Changing a nanobody against DNA-binding protein Maeo_0998

The target is the archaeal DNA-binding protein Maeo_0998, or possibly one domain of it: MDIEEIKRQKMMELQQQQAQGAPNPEEIQQQQEQERAAYEAQKKQIMKKILSEEARHRLSNIKMVKPEFAEQVEMQLIQLAQSGRLPIPVSDEYFKTLLDQLYTMGSAKKKRDIKFVRK

The starting nanobody, numbered straight along its chain rather than by an antibody scheme, is: QVQLQESGGGLEQPGGSLRLSCATSGVISNVLQKGWYRQAPGKQRELVATFIGKDIIYYADFVEGRFTISRDNAKNTVYLQMNGLRPEDTAVYYCHALELLPGMPGFPDYWGQGTQVTVSS

Folding the sequences together gives this model.
């Protein structure tokens, strides 16, 4: 085996190690999906701890219709719980009040959307 | 600048009554909670009673119907009427307001300096 064959064999070995060490696009996508699923499962367990059953049902319905708004609500609830400001378990009445205030703040910035989401 | 000022604490006998007042100076534009917490020596601060938004009232289970929260919006004042006082109600009582700010993370809150309630045994 001459010197040029040794160099070529080392180059191919390095390329194979580099390809095996870096995740391919499918592995990156699977990792991102697993991380998102773990995040959603963690949030669901947190919501079980802080919301009453009726409030959790209401949150579930909101997630089906307005998932971006539901995400905002979940983050606000987690922050309130971490600060010790929630009367746990959060009643459905409290939850509706929080939703109304968050919706009013969002509606003030997107007035024309009222016409398209009038249900 | 927002300030909360409590008054009305003092020494009472078991079964007695006290009325706490909390005047707010300054403006809180979007109040999610406004009410009362208490902290006994060596214990964590705990929620006693609060207005939630405009018309909803929360009472902690230990209140057992003995306390009544009320307010006078013209005076920007919230009250806690405490009846049937027990020695375990001995604590510093804090006025509290929780504000919901548009477009900002977190929920700023405001605390008074506290008023001592002591119920003798």
């Amino acid at each position: 085996m001459d010197i040029e064959e040794i160099k070529r064999q080392k180059m191919m070995e390095l390329q194979q190690q580099q390809a095996q060490g870096a995740p391919n696009p499918e592995e990156i996508q699977q990792q991102q999906e697993q991380e998102r699923a773990a995040y959603e499962a963690q949030k669901k367990q947190i919501m079980k701890k802080i919301l009453s059953e009726e409030a959790r049902h209401r949150l579930s319905n909101i997630k089906m219709v307005k998932p971006e708004f539901a995400e905002q609500v979940e983050m606000q609830l987690i922050q309130l719980a971490q600060s010790g400001r929630l009367p746990i378990p959060v009643s459905d009445e409290y939850f509706k009040t929080l939703l109304d205030q968050l919706y009013t703040m969002g509606s003030a910035k997107k007035k024309r959307d009222i016409k398209f989401v009038r249900k | 600048q927002v300030q909360l000022q409590e008054s009305g604490g003092g020494l009472e006998q078991p079964g007695g009554s006290l009325r706490l007042s909390c005047a707010t100076s300054g403006v809180i534009s979007n109040v999610l909670q406004k009410g009362w917490y208490r902290q006994a020596p060596g214990k964590q601060r705990e929620l006693v009673a609060t207005f939630i938004g405009k018309d909803i009232i929360y009472y902690a289970d230990f209140v057992e119907g003995r306390f009544t929260i009320s307010r006078d919006n013209a005076k920007n004042t919230v009250y806690l009427q405490m009846n049937g006082l027990r020695p375990e109600d001995t604590a510093v009582y804090y006025c509290h307001a929780l504000e919901l700010l548009p477009g900002m993370p977190g929920f700023p809150d405001y605390w008074g300096q506290g008023t001592q309630v002591t119920v003798s045994s």

All structures and binding changes here are computed predictions, not laboratory measurements.

1. Q: Would Q33M with I56Y strengthen how the binder grips the target? A: No, the predicted grip weakens. The binder's Q33, in CDR1, hydrogen bonds to target Y94 and the backbone of target R85, while its I56, in CDR2, rests against target E93. Methionine cannot replace those hydrogen bonds, and tyrosine adds bulk. The candidate has no reliable pose, and either change could be responsible. The starting sequence remains the working design.

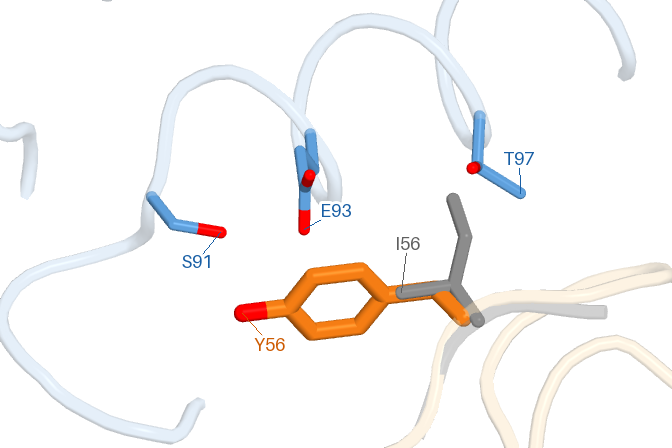
I56Y is overlaid on the earlier pose near target S91, E93 and T97, with the old side chain gray, the new one orange and target residues blue. Here and below, any dashes link polar atoms that lie close in one sampled model; the text follows the consensus of the predictions, so the two can differ.

2. Q: What do L100F and G103I, both in CDR3, do to affinity? A: They are predicted to reduce it. The binder's L100 lies against Q101, L102 and M105 on a target helix, and its G103 only grazes target K109. A rigid ring might crowd the first site, or replacing glycine might restrict the loop. Without a trustworthy pose these remain guesses, and both changes are dropped.

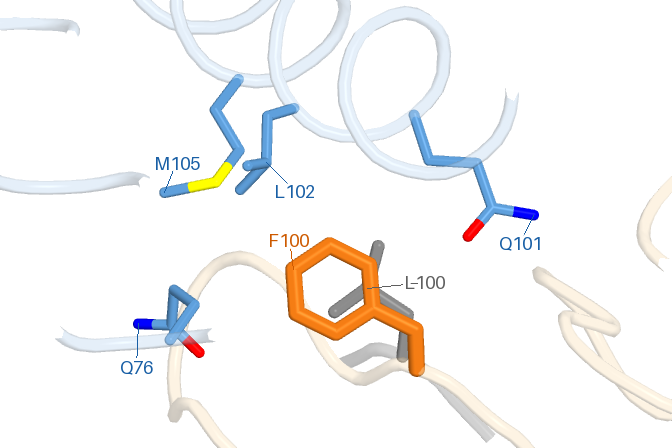
L100F is shown with target Q76, Q101, L102 and M105.

3. Q: What's the likely effect of L32N with L100I? A: Likely a loss in binding. The binder's L32, in CDR1, sits on target Y94 and L98, a hydrophobic patch that probably suits polar asparagine poorly. Isoleucine at binder position 100 stays hydrophobic but branches closer to the backbone. No dependable pose emerges to tell the effects apart, and neither change is kept.

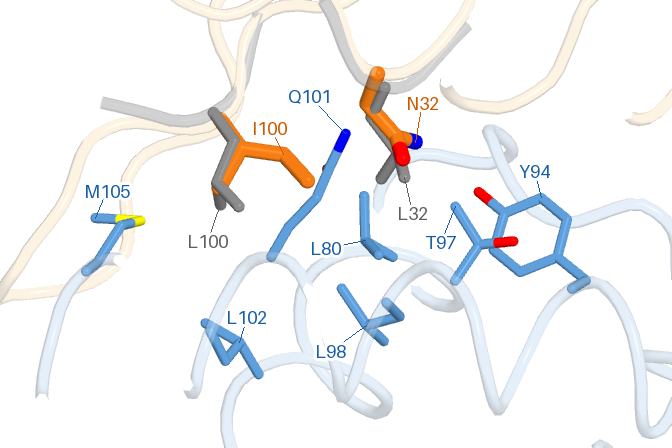
L32N and L100I are overlaid on the earlier pose among target L80, Y94, T97, L98, Q101, L102 and M105.

4. Q: Would I56L tighten the binder's hold? A: Yes, it strengthens predicted binding. Isoleucine at this CDR2 position meets target E93, whereas leucine reaches target Y94 too, plausibly because it branches farther out. Elsewhere, binder L100 gains contact with target L98 and binder F107 with target Q79, although binder Q33 stops packing against target Y94. This candidate becomes the working design.

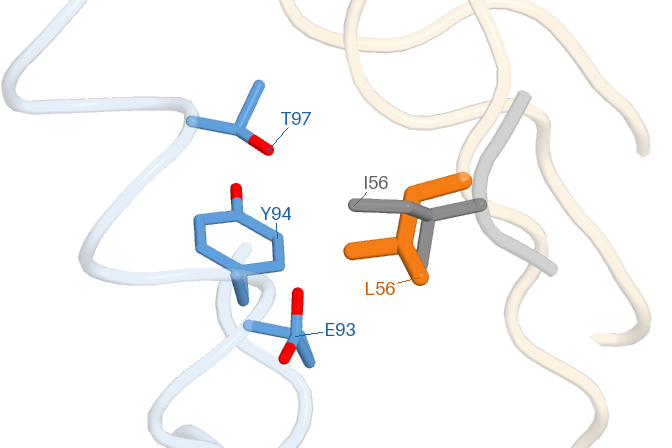
I56L is shown beside target E93, Y94 and T97.

5. Q: What does L56H do to affinity? A: It sharply reduces predicted affinity. The binder's leucine covers part of target E93 and Y94, and histidine's small, polar ring may offer too little hydrophobic surface to do the same. That is an inference, since the candidate cannot be placed with confidence. Leucine stays.

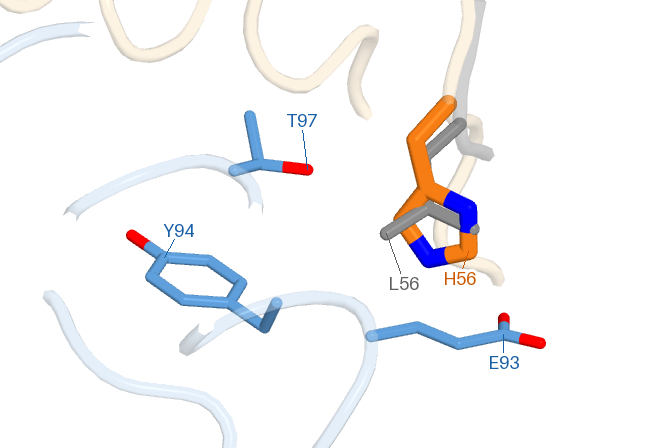
L56H is shown with target E93, Y94 and T97.

6. Q: What's the likely effect of N30Q with Y58V? A: Likely a large loss in binding. The binder's N30, in CDR1, touches target M105, and its Y58, in CDR2, lies against P87 in a target loop. Aromatic rings pair well with proline, and a short valine may not reach it, but the longer glutamine could also disturb the fit. The pose is uncertain, and the pair is discarded.

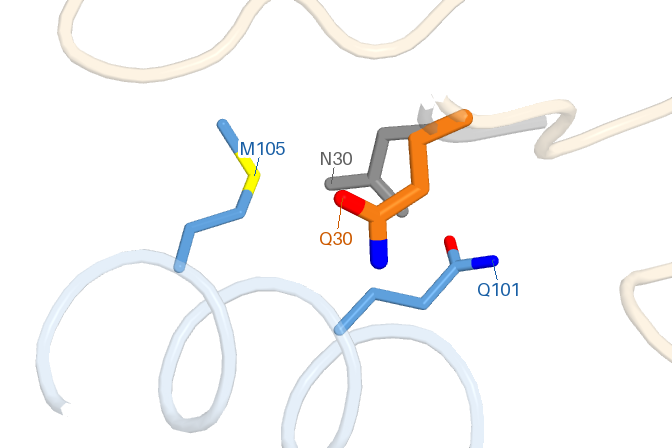
N30Q is shown near target Q101 and M105.

7. Q: Would G53A with F107Y strengthen the grip? A: No, the modelled grip weakens. The binder's G53, in CDR2, just brushes target T97 and Q101, while its F107, in CDR3, presses against target Q76, Q79 and L80. The added methyl may lack room, or the added hydroxyl may be buried without a partner. No convincing pose settles the matter, so the working design is unchanged.

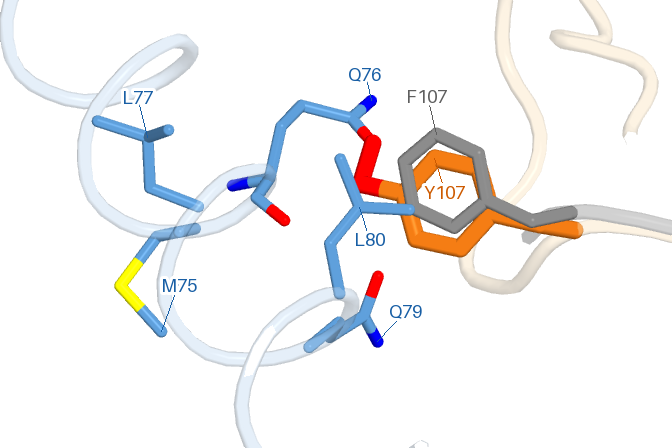
F107Y is shown among target M75, Q76, L77, Q79 and L80.

8. Q: What do K34L and I52L do to affinity? A: They are expected to reduce it greatly. The binder's K34, in CDR1, has no lasting contact with the target, though removing its charge could affect the nanobody itself. Binder I52, in CDR2, rests on target Y94 and T97, where leucine's different branching might fit less well. With no reliable pose, the cause stays open and both are left behind.

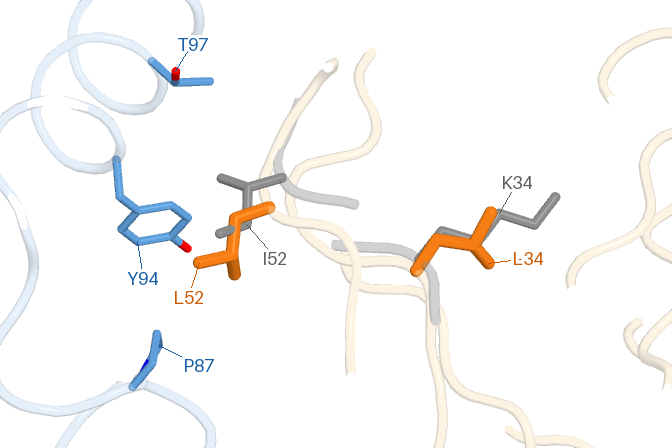
I52L and K34L are shown with target P87, Y94 and T97.

9. Q: What's the likely effect of L32F with M104F? A: Likely a gain in binding. In CDR1, F32 keeps leucine's contacts with target Y94 and L98 and adds target T97. In CDR3, M104 only skims target Q76, whereas F104 settles against target Q72 and Q76. The broad rings seem to cover more of the two target helices, though neither can take the credit alone. Both join I56L in the working design.

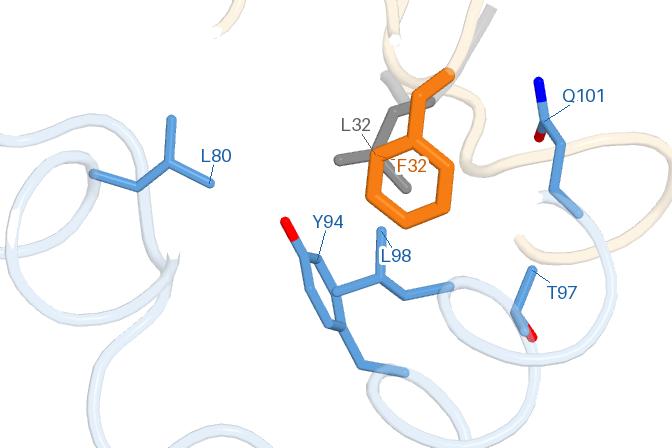
L32F is shown among target L80, Y94, T97, L98 and Q101.

10. Q: Would Y58G with G106H improve the binder's hold? A: No, the predicted hold is far weaker. Removing the ring at binder position 58 ends its contact with target P87. Binder G106, in CDR3, lies lightly against target Q76 and Q79, but histidine there makes no stable contact. Binder F104 also loses target Q72 and Q76, suggesting that the loop shifts. A new hydrogen bond from binder H96 to target R85 evidently does not compensate, and the candidate is set aside.

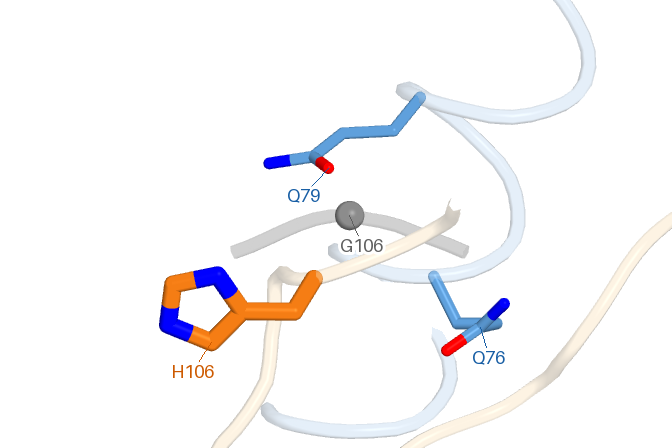
G106H is shown near target Q76 and Q79.

11. Q: What does F104Y do to affinity? A: It leaves predicted affinity about the same. The binder's phenylalanine contacts target Q72 and Q76, and tyrosine instead leans on M75 of the same target helix. This part of CDR3 appears able to trade one resting place for another. The working design keeps phenylalanine.

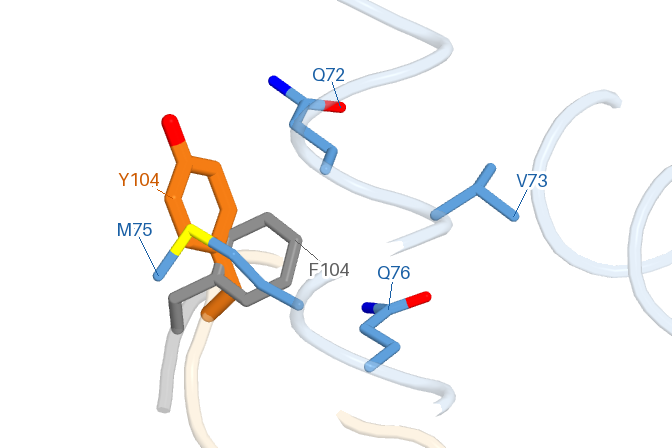
F104Y is shown with target Q72, V73, M75 and Q76.

12. Q: What's the likely effect of Q33L? A: Likely a steep loss in binding. In the working design, the binder's Q33 hydrogen bonds to target Y94. Leucine is similar in size but has no polar group, so it may leave the tyrosine hydroxyl without a partner. The candidate finds no dependable pose, and glutamine is retained.

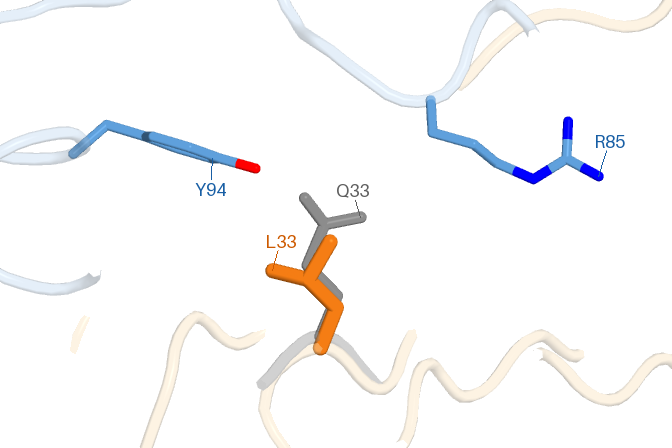
Q33L is overlaid on the earlier pose beside target R85 and Y94.

13. Q: Would Q33F strengthen the grip? A: No, the computed grip weakens greatly. A ring at this CDR1 position could in principle stack on target Y94, but no credible pose emerges. Phenylalanine, like leucine, lacks glutamine's amide, and extra hydrophobic surface seems no substitute for the hydrogen bond. The change is dropped.

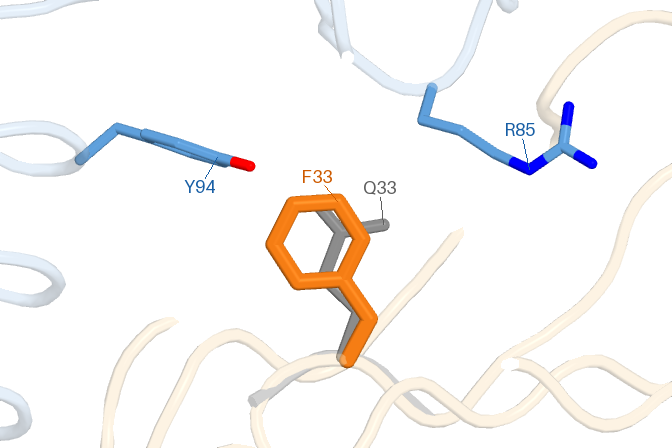
Q33F is overlaid on the earlier pose beside target R85 and Y94.

14. Q: What does H96W do to affinity? A: It reduces predicted affinity. The binder's H96, at the base of CDR3, makes only glancing contact with target R85. Tryptophan lies against that arginine, and binder Y37 gains a hydrogen bond to the backbone of target G84. These contacts look favorable and do not explain the loss. Histidine stays.

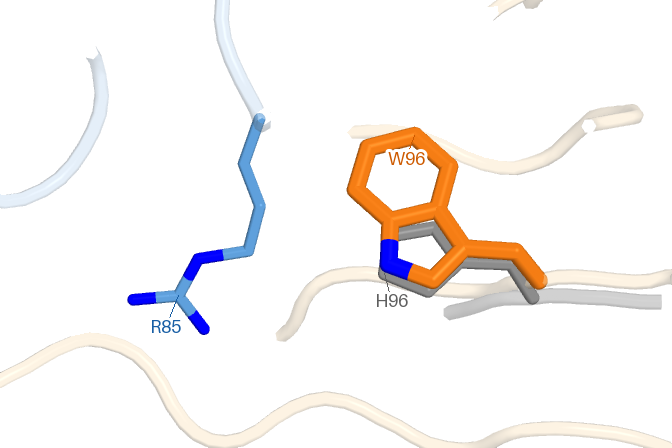
H96W is shown with target R85.

15. Q: What's the likely effect of Q33I? A: Likely a large loss in binding. The binder again gives up its hydrogen bond to target Y94 and cannot be placed reliably. Leucine, phenylalanine and isoleucine differ in shape yet fare alike, which points to the missing amide as the common cause. The working design keeps Q33.

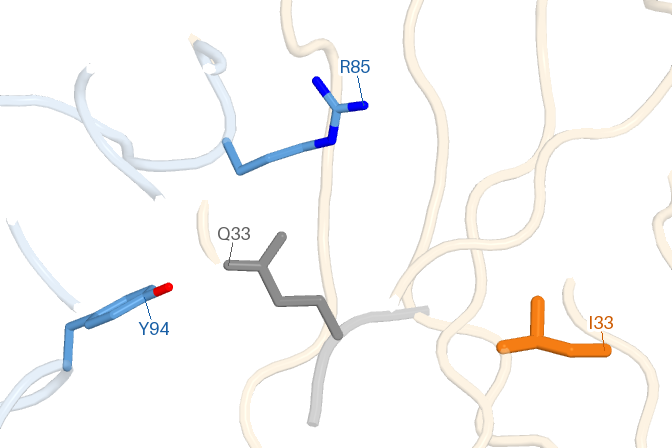
Q33I is overlaid on the earlier pose beside target R85 and Y94.

16. Q: Would I52V with P108R strengthen the grip? A: Yes, predicted binding strengthens greatly. The smaller valine in CDR2 keeps isoleucine's contacts with target Y94 and T97, and neither proline nor arginine at CDR3 position 108 holds a steady contact. Elsewhere, binder N30 gains a backbone hydrogen bond to target Q101, binder L98 meets target R85, and binder P105 meets target M75. Binder F104 and F107 both leave target Q76. Trimming a side chain or freeing the loop from a proline may let the binder settle differently, but the effects cannot be separated. Both enter the working design.

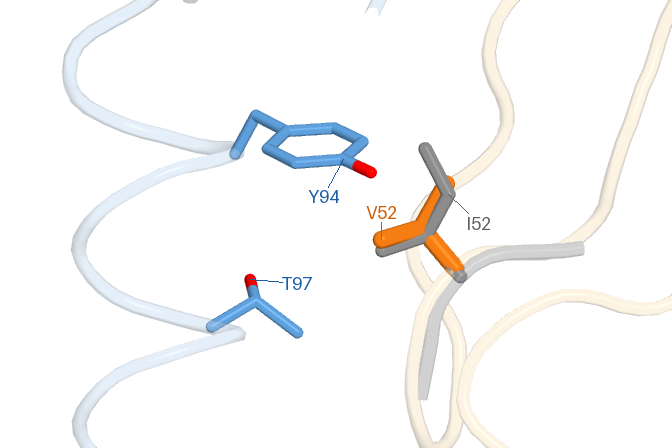
I52V is shown beside target Y94 and T97.

17. Q: What do L98I and F107R, both in CDR3, do to affinity? A: They sharply reduce predicted affinity. The binder's L98 contacts target L80 and R85, and its F107 spans target Q79, L80, S83 and R85. Arginine would put a positive charge near both a leucine and another arginine, while isoleucine would reshape the neighboring packing. Either could contribute, and the pose is too uncertain to say. Neither is kept.

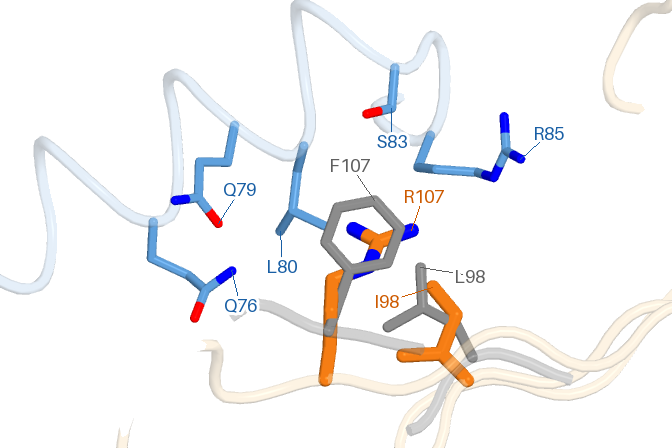
F107R and L98I are overlaid on the earlier pose among target Q76, Q79, L80, S83 and R85.

18. Q: What's the likely effect of L56Y? A: Likely no real change in binding. Tyrosine at this CDR2 position meets target E93 and Y94, just as leucine does. The site evidently has room for a ring, so histidine's trouble was probably not bulk. This also casts suspicion on Q33M in the first candidate, although the surrounding sequence differed. Leucine remains.

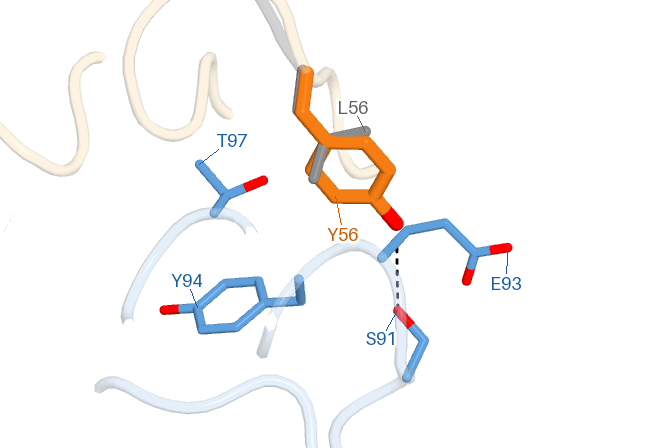
L56Y is shown with target S91, E93, Y94 and T97.

The best design overall is candidate 16, which carries L32F, I52V, I56L, M104F and P108R. It has a confidently modelled interface and is predicted to bind far better than the start.

Its sequence is: QVQLQESGGGLEQPGGSLRLSCATSGVISNVFQKGWYRQAPGKQRELVATFVGKDLIYYADFVEGRFTISRDNAKNTVYLQMNGLRPEDTAVYYCHALELLPGFPGFRDYWGQGTQVTVSS

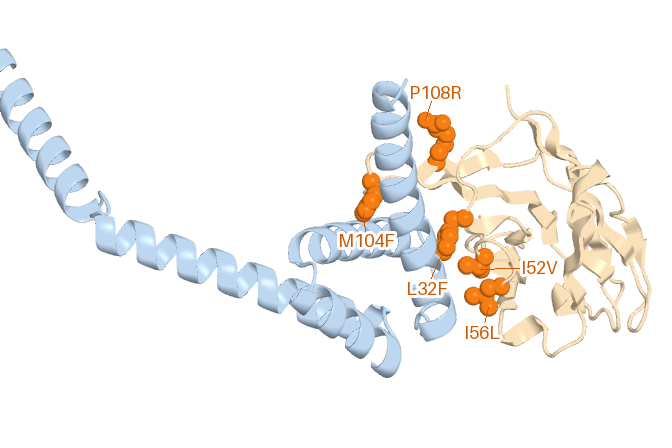
The final complex is shown with the target pale blue, the binder pale orange and the side chains that differ from the start as orange spheres.

What does this target want from a binder? The predictions favor hydrophobic cover over two helices, held by a few polar contacts. On the target helix running from E93 to M105, they favor binder F32 across target Y94, T97 and L98, a compact V52 beside it, and leucine or tyrosine at binder position 56. Binder L100 covers the far end, while the backbones of binder N30 and V31 hydrogen bond to target Q101. The clearest preference is for binder Q33 and its hydrogen bond to target Y94.

On the other helix and the loop after it, the best model uses an aromatic at binder position 104, where phenylalanine and tyrosine perform alike, and binder G106, whose backbone bonds to target Q76 and Q79. Binder L98 and F107 cover target L80 and R85, binder D109 forms a salt bridge with target R85, and binder Y58 rests on target P87. Binder R108 comes with V52 and has no steady contact of its own.

The predictions argue against hydrophobic replacements for binder Q33, histidine at position 56 and tryptophan at position 96. They also suggest caution over shrinking binder Y58, making position 32 or 107 more polar, or replacing L100 or the loop glycines, though those changes were tried only in pairs.